# A nanobody against a Myotis immunoglobulin-like receptor

A leucine on one of the target's loops is held in two ways by the starting nanobody: hydrophobic side chains lie against it, and hydrogen bonds join its backbone to the binder's. The target is leukocyte immunoglobulin-like receptor subfamily A member 6 from Myotis, possibly a single domain of it, and the binder is a 125-residue nanobody (VHH).

Target sequence: MYRKPSLSAQPGPSVARGATVTLQCGSEIWFDTFHLHRMGSLDPPQHLRLQNTSAPSQANFTLSPVTSGHQGTYRCYGSRSTSCYLLSHPSDPLELMVSG

Starting nanobody: QVQLVESGGGLVQTGGSLRLSCAASGRSISGHAMGWFRQAPGKEREFVSSISGSGGSTFYANSVKGRFTISRDNAKNTVYLQMNSLKAEDTAVYYCAALFIEGGNMEDIDDYLYWGQGTQVTVSS

Computed backbone of the complex, before any changes:
Amino acid sequence: MYRKPSLSAQPGPSVARGATVTLQCGSEIWFDTFHLHRMGSLDPPQHLRLQNTSAPSQANFTLSPVTSGHQGTYRCYGSRSTSCYLLSHPSDPLELMVSG
Amino acid sequence: QVQLVESGGGLVQTGGSLRLSCAASGRSISGHAMGWFRQAPGKEREFVSSISGSGGSTFYANSVKGRFTISRDNAKNTVYLQMNSLKAEDTAVYYCAALFIEGGNMEDIDDYLYWGQGTQVTVSS
Repeated sequence: MYRKPSLSAQPGPSVARGATVTLQCGSEIWFDTFHLHRMGSLDPPQHLRLQNTSAPSQANFTLSPVTSGHQGTYRCYGSRSTSCYLLSHPSDPLELMVSG
Repeated sequence: QVQLVESGGGLVQTGGSLRLSCAASGRSISGHAMGWFRQAPGKEREFVSSISGSGGSTFYANSVKGRFTISRDNAKNTVYLQMNSLKAEDTAVYYCAALFIEGGNMEDIDDYLYWGQGTQVTVSS
């Protein structure tokens, strides 16, 4: 069972164009790969595979420089490399607002 | 990473038929649900049809039920949409999508994360 990860933004969910924001996707359940997707996008999820396979685990998706195209609602997912393409339940959505 | 490529779209007269194909590459789609969606000009993408990983369950939007048939050939890593009795309102870009979320809803567009680039279907009277 692949329960949902958590998703948060640092420094926060509202950032200026040209700044840096990091979307943090973490889980208490063991995952070795995390995926980030902007809802409504036809683009495939970004993914990061972790070297450390211990729970709890976290992937950091850094957007720099932030553009207007980054604005939107994001969800993240966890997976295990041995279970290729089977994704966890989605995180709660996070709305990223871009000013400028 | 799975990549999805649709083909088989085109211009067809009302009452005609087309067969769309969705070829997957990079990863097998065996065991994973697949869906067809469409977007008419000025409208949001909408659900058309989906098929379970085993092929045992199929779903259709009410507007296409009885006219469209979804199928899959896992050996070819391909999903098809047979479209019969086409109507002007079927004009749209048709997208194939893959569902990899555990327990995902096969009719929920938000549960499909991997998408093709689409193929245009134009139905003229």

Numbering runs sequentially along each chain, without an antibody scheme. The leucine is target Leu87, and it faces CDR3, the binder's third complementarity-determining loop. All structures and binding effects here are computed, and none is measured. Each variant is built from and compared with the best design so far, called the parent sequence. Replacements are always in the binder.

## 1. Positions 100 and 101

With tyrosine in place of Phe100 and alanine in place of Ile101, the modelled binder binds far less favorably than the parent sequence. In the parent, Phe100 lies against target Tyr85 and Leu87, and Ile101 against Tyr77 and Leu87. The variant has no reliable binding pose. Either the added hydroxyl or the lost hydrophobic bulk could be responsible.

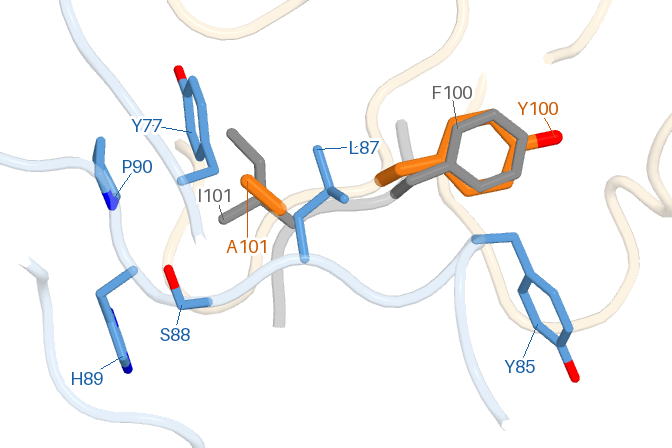
Tyrosine in place of Phe100 and alanine in place of Ile101 near target Tyr77, Tyr85 and Leu87, with old side chains gray, new ones orange and target residues blue. Only one of the repeated predictions is pictured each time, with dashes for its possible hydrogen bonds; only those that persist from model to model count as bonds in the text.

## 2. Position 103

Calculations indicate that leucine in place of Gly103 strongly disfavors complex formation. This CDR3 glycine makes no lasting contact with the target, so lost contacts cannot explain why the variant finds no dependable pose. The loop may need glycine's small size or its unusual range of backbone angles.

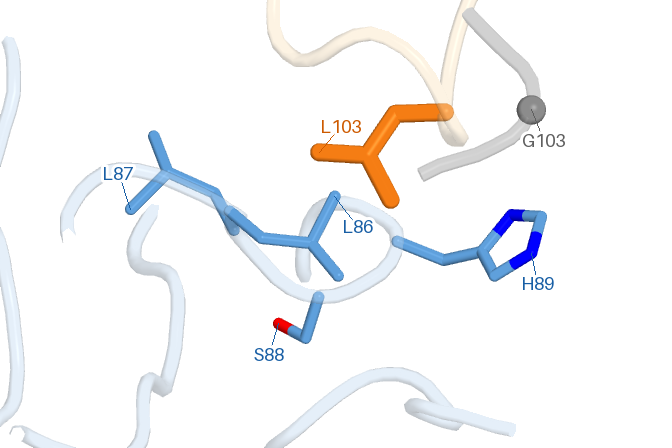
Leucine in place of Gly103, laid onto the parent's pose near target Leu86, Leu87, Ser88 and His89.

## 3. Position 102

For proline in place of Glu102, the computed verdict is a large loss. Glu102 touches target Met1 and Leu86, hydrogen bonds to the Tyr2 backbone, and pairs its own backbone with that of Leu87. The variant cannot be placed with confidence. Proline lacks an amide hydrogen and restricts the chain, either of which could upset the pairing.

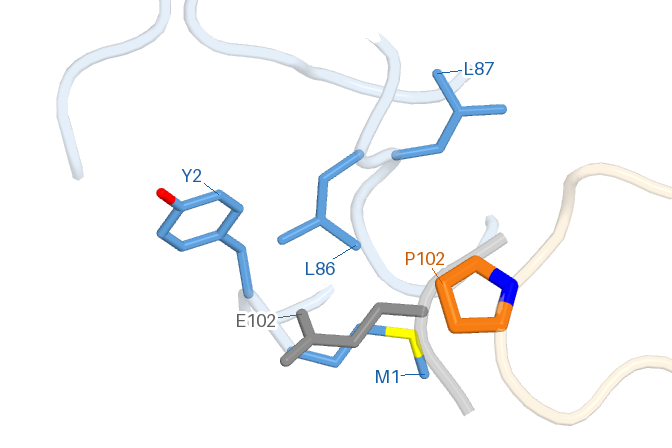
Proline in place of Glu102, with target Met1, Tyr2, Leu86 and Leu87.

## 4. Position 100

With alanine in place of Phe100, the binder is predicted to bind much more weakly, and its pose becomes uncertain. Alanine can still make a backbone hydrogen bond to target Leu87, but a methyl group cannot cover Tyr85 and Leu87 as the ring does. Side-chain packing therefore seems to matter here.

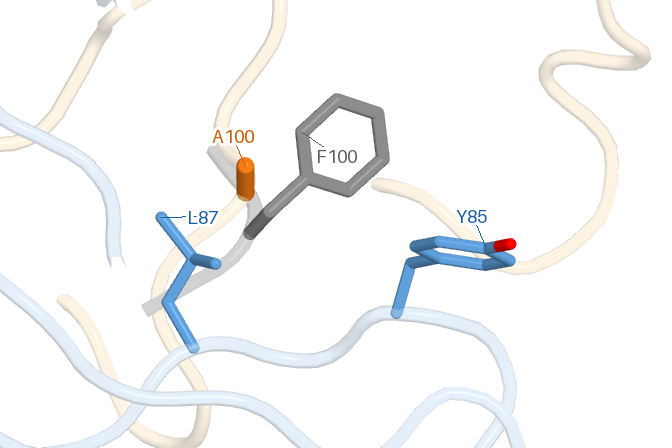
Alanine in place of Phe100, with target Tyr85 and Leu87.

## 5. Position 101

The expected consequence of phenylalanine in place of Ile101 is greatly weakened binding. No trustworthy pose emerges, although both residues are hydrophobic. The space beside target Tyr77 and Leu87 probably suits a compact, branched chain better than a broad, flat ring.

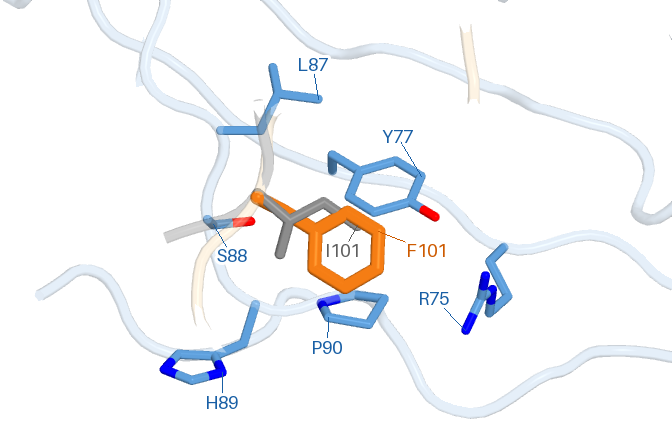
Phenylalanine in place of Ile101, with target Arg75, Tyr77, Leu87 and Pro90.

## 6. Positions 27 and 100

The variant with leucine in place of Arg27 and tyrosine in place of Phe100 has far lower predicted affinity and no settled pose. In the parent, Arg27 of CDR1 rests on target Cys84 and Tyr85, and Phe100 also touches Tyr85. Tyrosine at 100 recurs from variant 1, which casts suspicion on its hydroxyl, but neither variant isolates it.

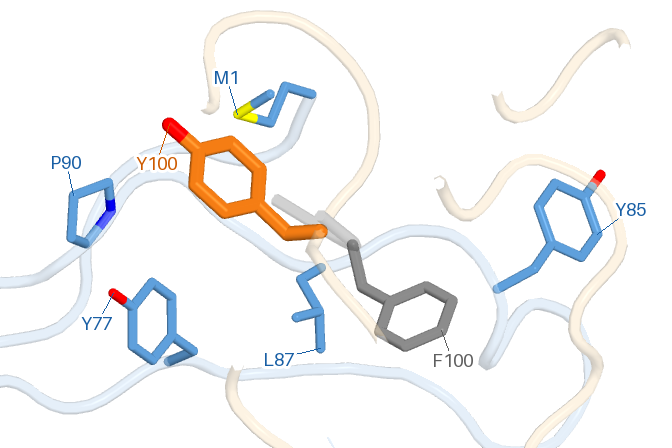
Tyrosine in place of Phe100, with target Tyr77, Tyr85 and Leu87.

## 7. Positions 111 and 113

In simulations, the variant with asparagine in place of Asp111 and valine in place of Leu113 is predicted to bind far less favorably, with no convincing pose. Asp111 only grazes target Arg75, while Leu113 nestles against His37, Pro45 and Tyr77. Asparagine removes a negative charge near the arginine, and valine has a shorter reach. Either could contribute.

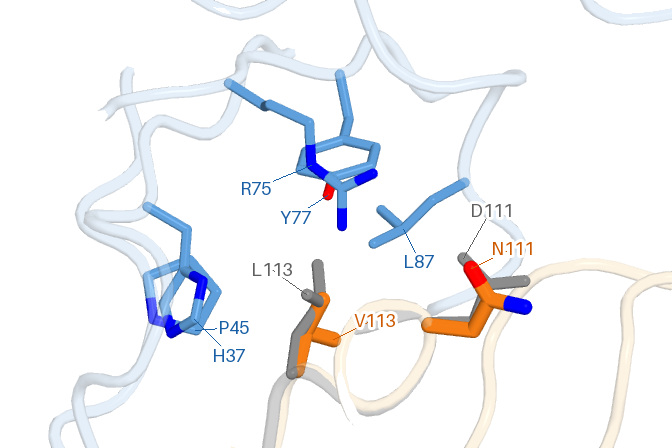
Asparagine in place of Asp111 and valine in place of Leu113, laid onto the parent's pose near target His37, Pro45, Arg75 and Tyr77.

## 8. Position 101

Lysine in place of Ile101 is calculated to disfavor the complex strongly, leaving its arrangement unresolved. A flexible, charged chain now takes the position that packs against target Tyr77 and Leu87. Burying that charge would be costly, and nearby target Arg75 is also positive.

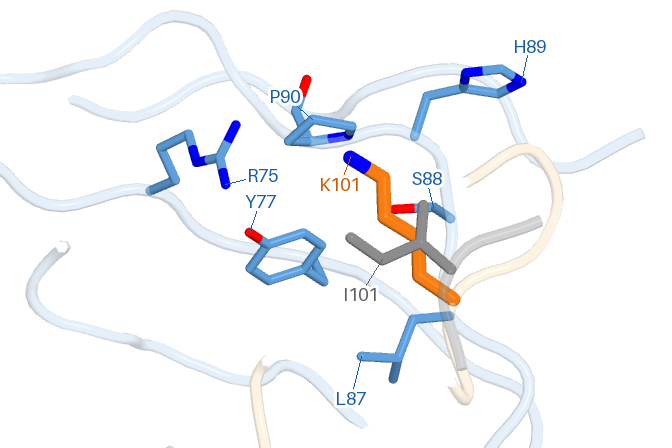
Lysine in place of Ile101, laid onto the parent's pose near target Arg75, Tyr77 and Leu87.

## 9. Position 102

For tyrosine in place of Glu102, the computed verdict is a clear gain. The contact with target Met1 and the hydrogen bond to the Tyr2 backbone disappear, but the new ring packs against Tyr2 and Leu86, and the backbone pairing with Leu87 survives. An aromatic ring plausibly suits these largely nonpolar neighbors better than a carboxylate does. This variant becomes the parent sequence.

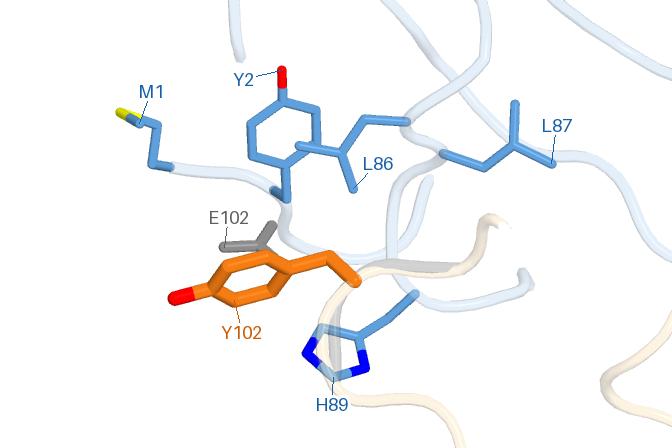
Tyrosine in place of Glu102, with target Met1, Tyr2, Leu86 and Leu87.

## 10. Position 113

With tryptophan in place of Leu113, the binder is expected to bind much more weakly than the parent, which now carries Tyr102. Leucine fits among target His37, Pro45 and Tyr77, whereas the variant yields no credible pose. The double ring is probably too bulky for that space.

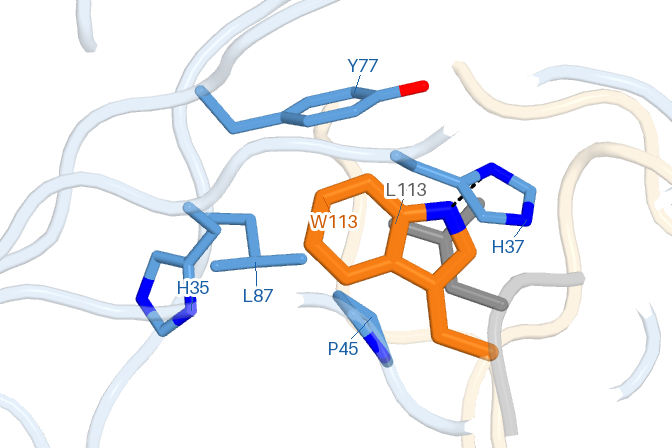
Tryptophan in place of Leu113, with target His35, His37, Pro45 and Tyr77.

## 11. Position 27

The predicted consequence of glutamine in place of Arg27 is roughly preserved binding. Both side chains rest on target Tyr85, so this contact apparently does not need a positive charge. The parent sequence keeps its arginine.

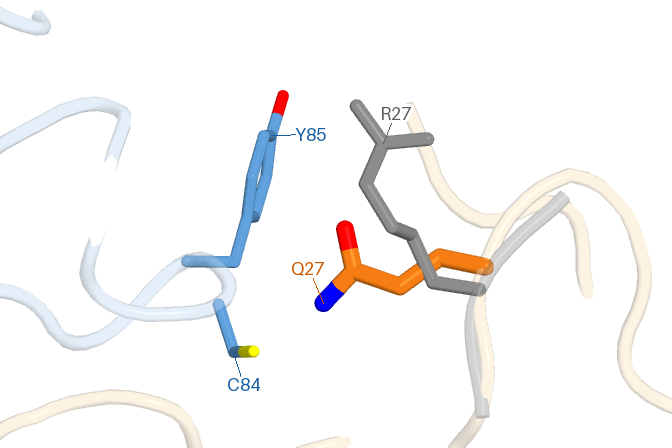
Glutamine in place of Arg27, with target Cys84 and Tyr85.

## 12. Positions 102 and 114

Asparagine in place of Tyr102, together with phenylalanine in place of Tyr114, gives far lower predicted affinity and an uncertain pose. The first replacement removes the ring that covers target Tyr2 and Leu86. The second removes only a hydroxyl from the ring lying on Pro44 and Pro45. The first is chemically more drastic, but their effects cannot be separated.

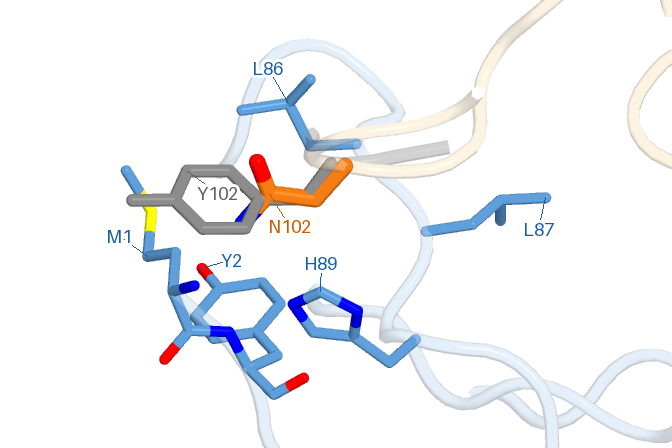
Asparagine in place of Tyr102, with target Tyr2, Leu86 and Leu87.

## 13. Position 113

With phenylalanine in place of Leu113, the simulated complex is far less favorable and has no reliable geometry. Taken with the tryptophan result, this suggests that the space among target His37, Pro45 and Tyr77 does not readily admit an aromatic ring.

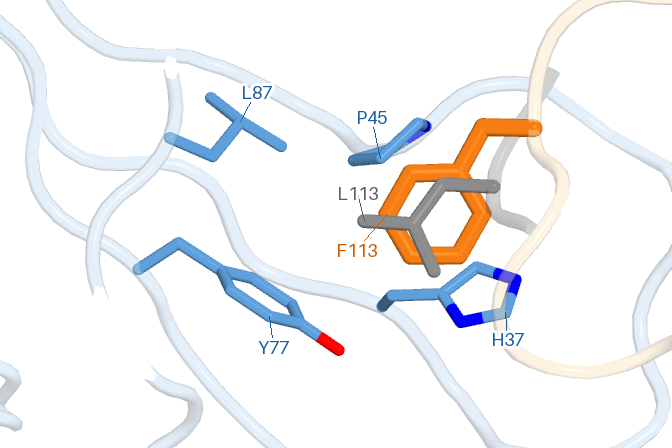
Phenylalanine in place of Leu113, with target His37, Pro45, Tyr77 and Leu87.

## 14. Positions 102 and 113

Calculations indicate that proline in place of Tyr102, combined with phenylalanine in place of Leu113, strongly disfavors binding. No dependable pose is found. Proline threatens the backbone pairing with target Leu87, and phenylalanine may crowd His37, Pro45 and Tyr77. Each has already fared badly alone, and combining them rescues neither.

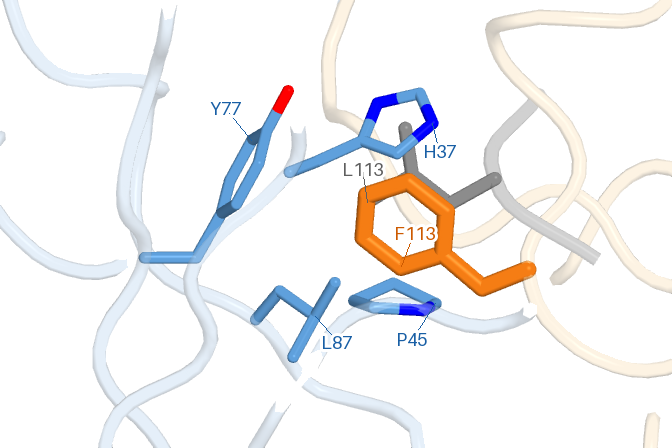
Phenylalanine in place of Leu113, beside target His37, Pro45 and Tyr77.

## 15. Position 32

For tyrosine in place of His32, the computed verdict is about neutral. This CDR1 histidine only brushes target Tyr85, whereas tyrosine hydrogen bonds to the Cys84 backbone and leans on Leu86. The contacts do not explain the lack of gain, a reminder that added interactions need not improve a design. His32 stays.

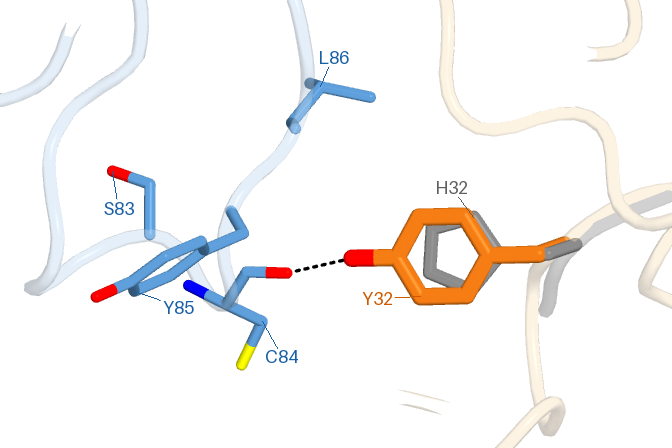
Tyrosine in place of His32, with target Cys84, Tyr85 and Leu86.

## 16. Positions 101 and 113

With tyrosine in place of Ile101 and threonine in place of Leu113, the binder is predicted to bind much more weakly and cannot be positioned reliably. Both original side chains pack against target Tyr77. One replacement is bulkier and the other shorter and more polar, so either might spoil the fit around that ring.

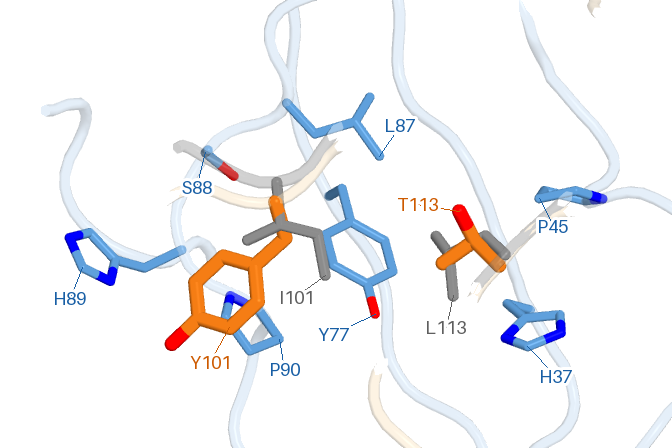
Tyrosine in place of Ile101 and threonine in place of Leu113, with target His37, Pro45, Tyr77 and Leu87.

## 17. Positions 101 and 114

The modelled consequence of valine in place of Ile101 and aspartate in place of Tyr114 is greatly weakened binding, without a settled pose. Valine offers target Tyr77 and Leu87 one carbon fewer, and aspartate puts a charge where a ring covers Pro44 and Pro45. The pairing leaves open whether valine alone would be tolerated.

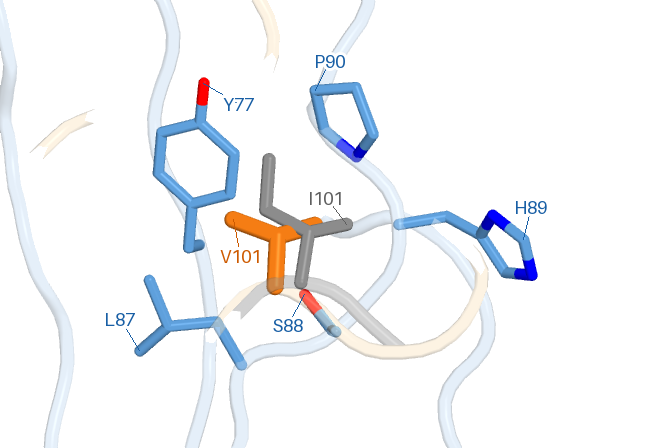
Valine in place of Ile101, laid onto the parent's pose near target Tyr77 and Leu87.

## 18. Positions 113 and 114

The variant with isoleucine in place of Leu113 and tryptophan in place of Tyr114 has predicted affinity similar to the parent's. Isoleucine keeps the contacts with target His37, Pro45 and Tyr77 and adds Leu87. Tryptophan keeps Pro45 but trades Pro44 for Leu87. Retaining a leucine-sized chain at 113 and a ring at 114 may be why the pair is tolerated. Neither replacement is carried forward.

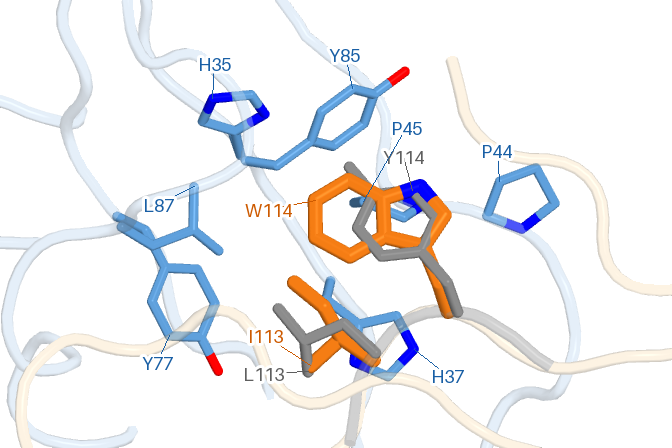
Isoleucine in place of Leu113 and tryptophan in place of Tyr114, with target His37, Pro44, Pro45, Tyr77 and Leu87.

## 19. Positions 27 and 110

In simulations, the variant with glutamine in place of Arg27 and tyrosine in place of Asp110 is predicted to bind more favorably than the parent. Position 27 still rests on target Tyr85. Asp110 touches only Met39 in this parent, while tyrosine covers Met39 and Gly40, and its backbone regains a hydrogen bond to Arg75 seen in the starting design. Because glutamine alone is neutral in variant 11, the gain probably comes from Tyr110 and its broader packing. Both replacements are kept.

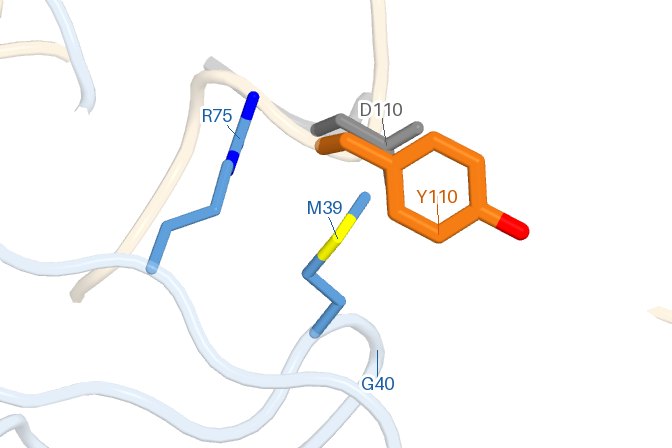
Tyrosine in place of Asp110, with target Met39, Gly40 and Arg75.

## The resulting design

Variant 19 is the best overall, carrying Gln27, Tyr102 and Tyr110. It is predicted to bind far better than the starting nanobody, and its interface is modelled with confidence.

Final sequence: QVQLVESGGGLVQTGGSLRLSCAASGQSISGHAMGWFRQAPGKEREFVSSISGSGGSTFYANSVKGRFTISRDNAKNTVYLQMNSLKAEDTAVYYCAALFIYGGNMEDIYDYLYWGQGTQVTVSS

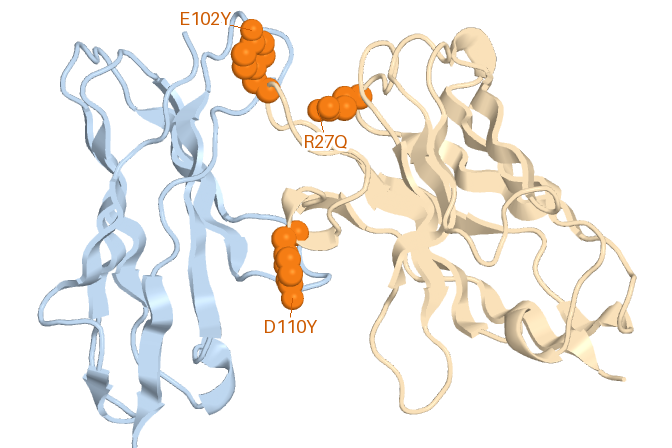
The whole final complex, with the target pale blue, the binder pale orange and side chains that differ from the start as orange spheres.

## What this target wants from a binder

The predictions favor a CDR3 that pairs its backbone with target Leu87 at positions 100 and 102, with Phe100 and Ile101 packed against that leucine. They favor tyrosine over the original acidic residues at 102, facing target Tyr2 and Leu86, and probably at 110, facing Met39 and Gly40.

Binder position 113 appears to need a leucine-sized aliphatic chain for target His37, Pro45 and Tyr77, and 114 seems suited to a ring over Pro45. In the final model, binder Asp111 forms a salt bridge with target Arg75, and framework residues Arg45, Tyr95 and Trp115 pack against target Leu42. CDR1 looks more permissive, accepting glutamine at 27 or tyrosine at 32.

The calculations argue against alanine at 100, phenylalanine or lysine at 101, proline at 102, leucine in place of Gly103, and large aromatic rings at 113. Tyrosine at 100 and shorter chains at 101 or 113 also deserve caution, though they appear only alongside other replacements.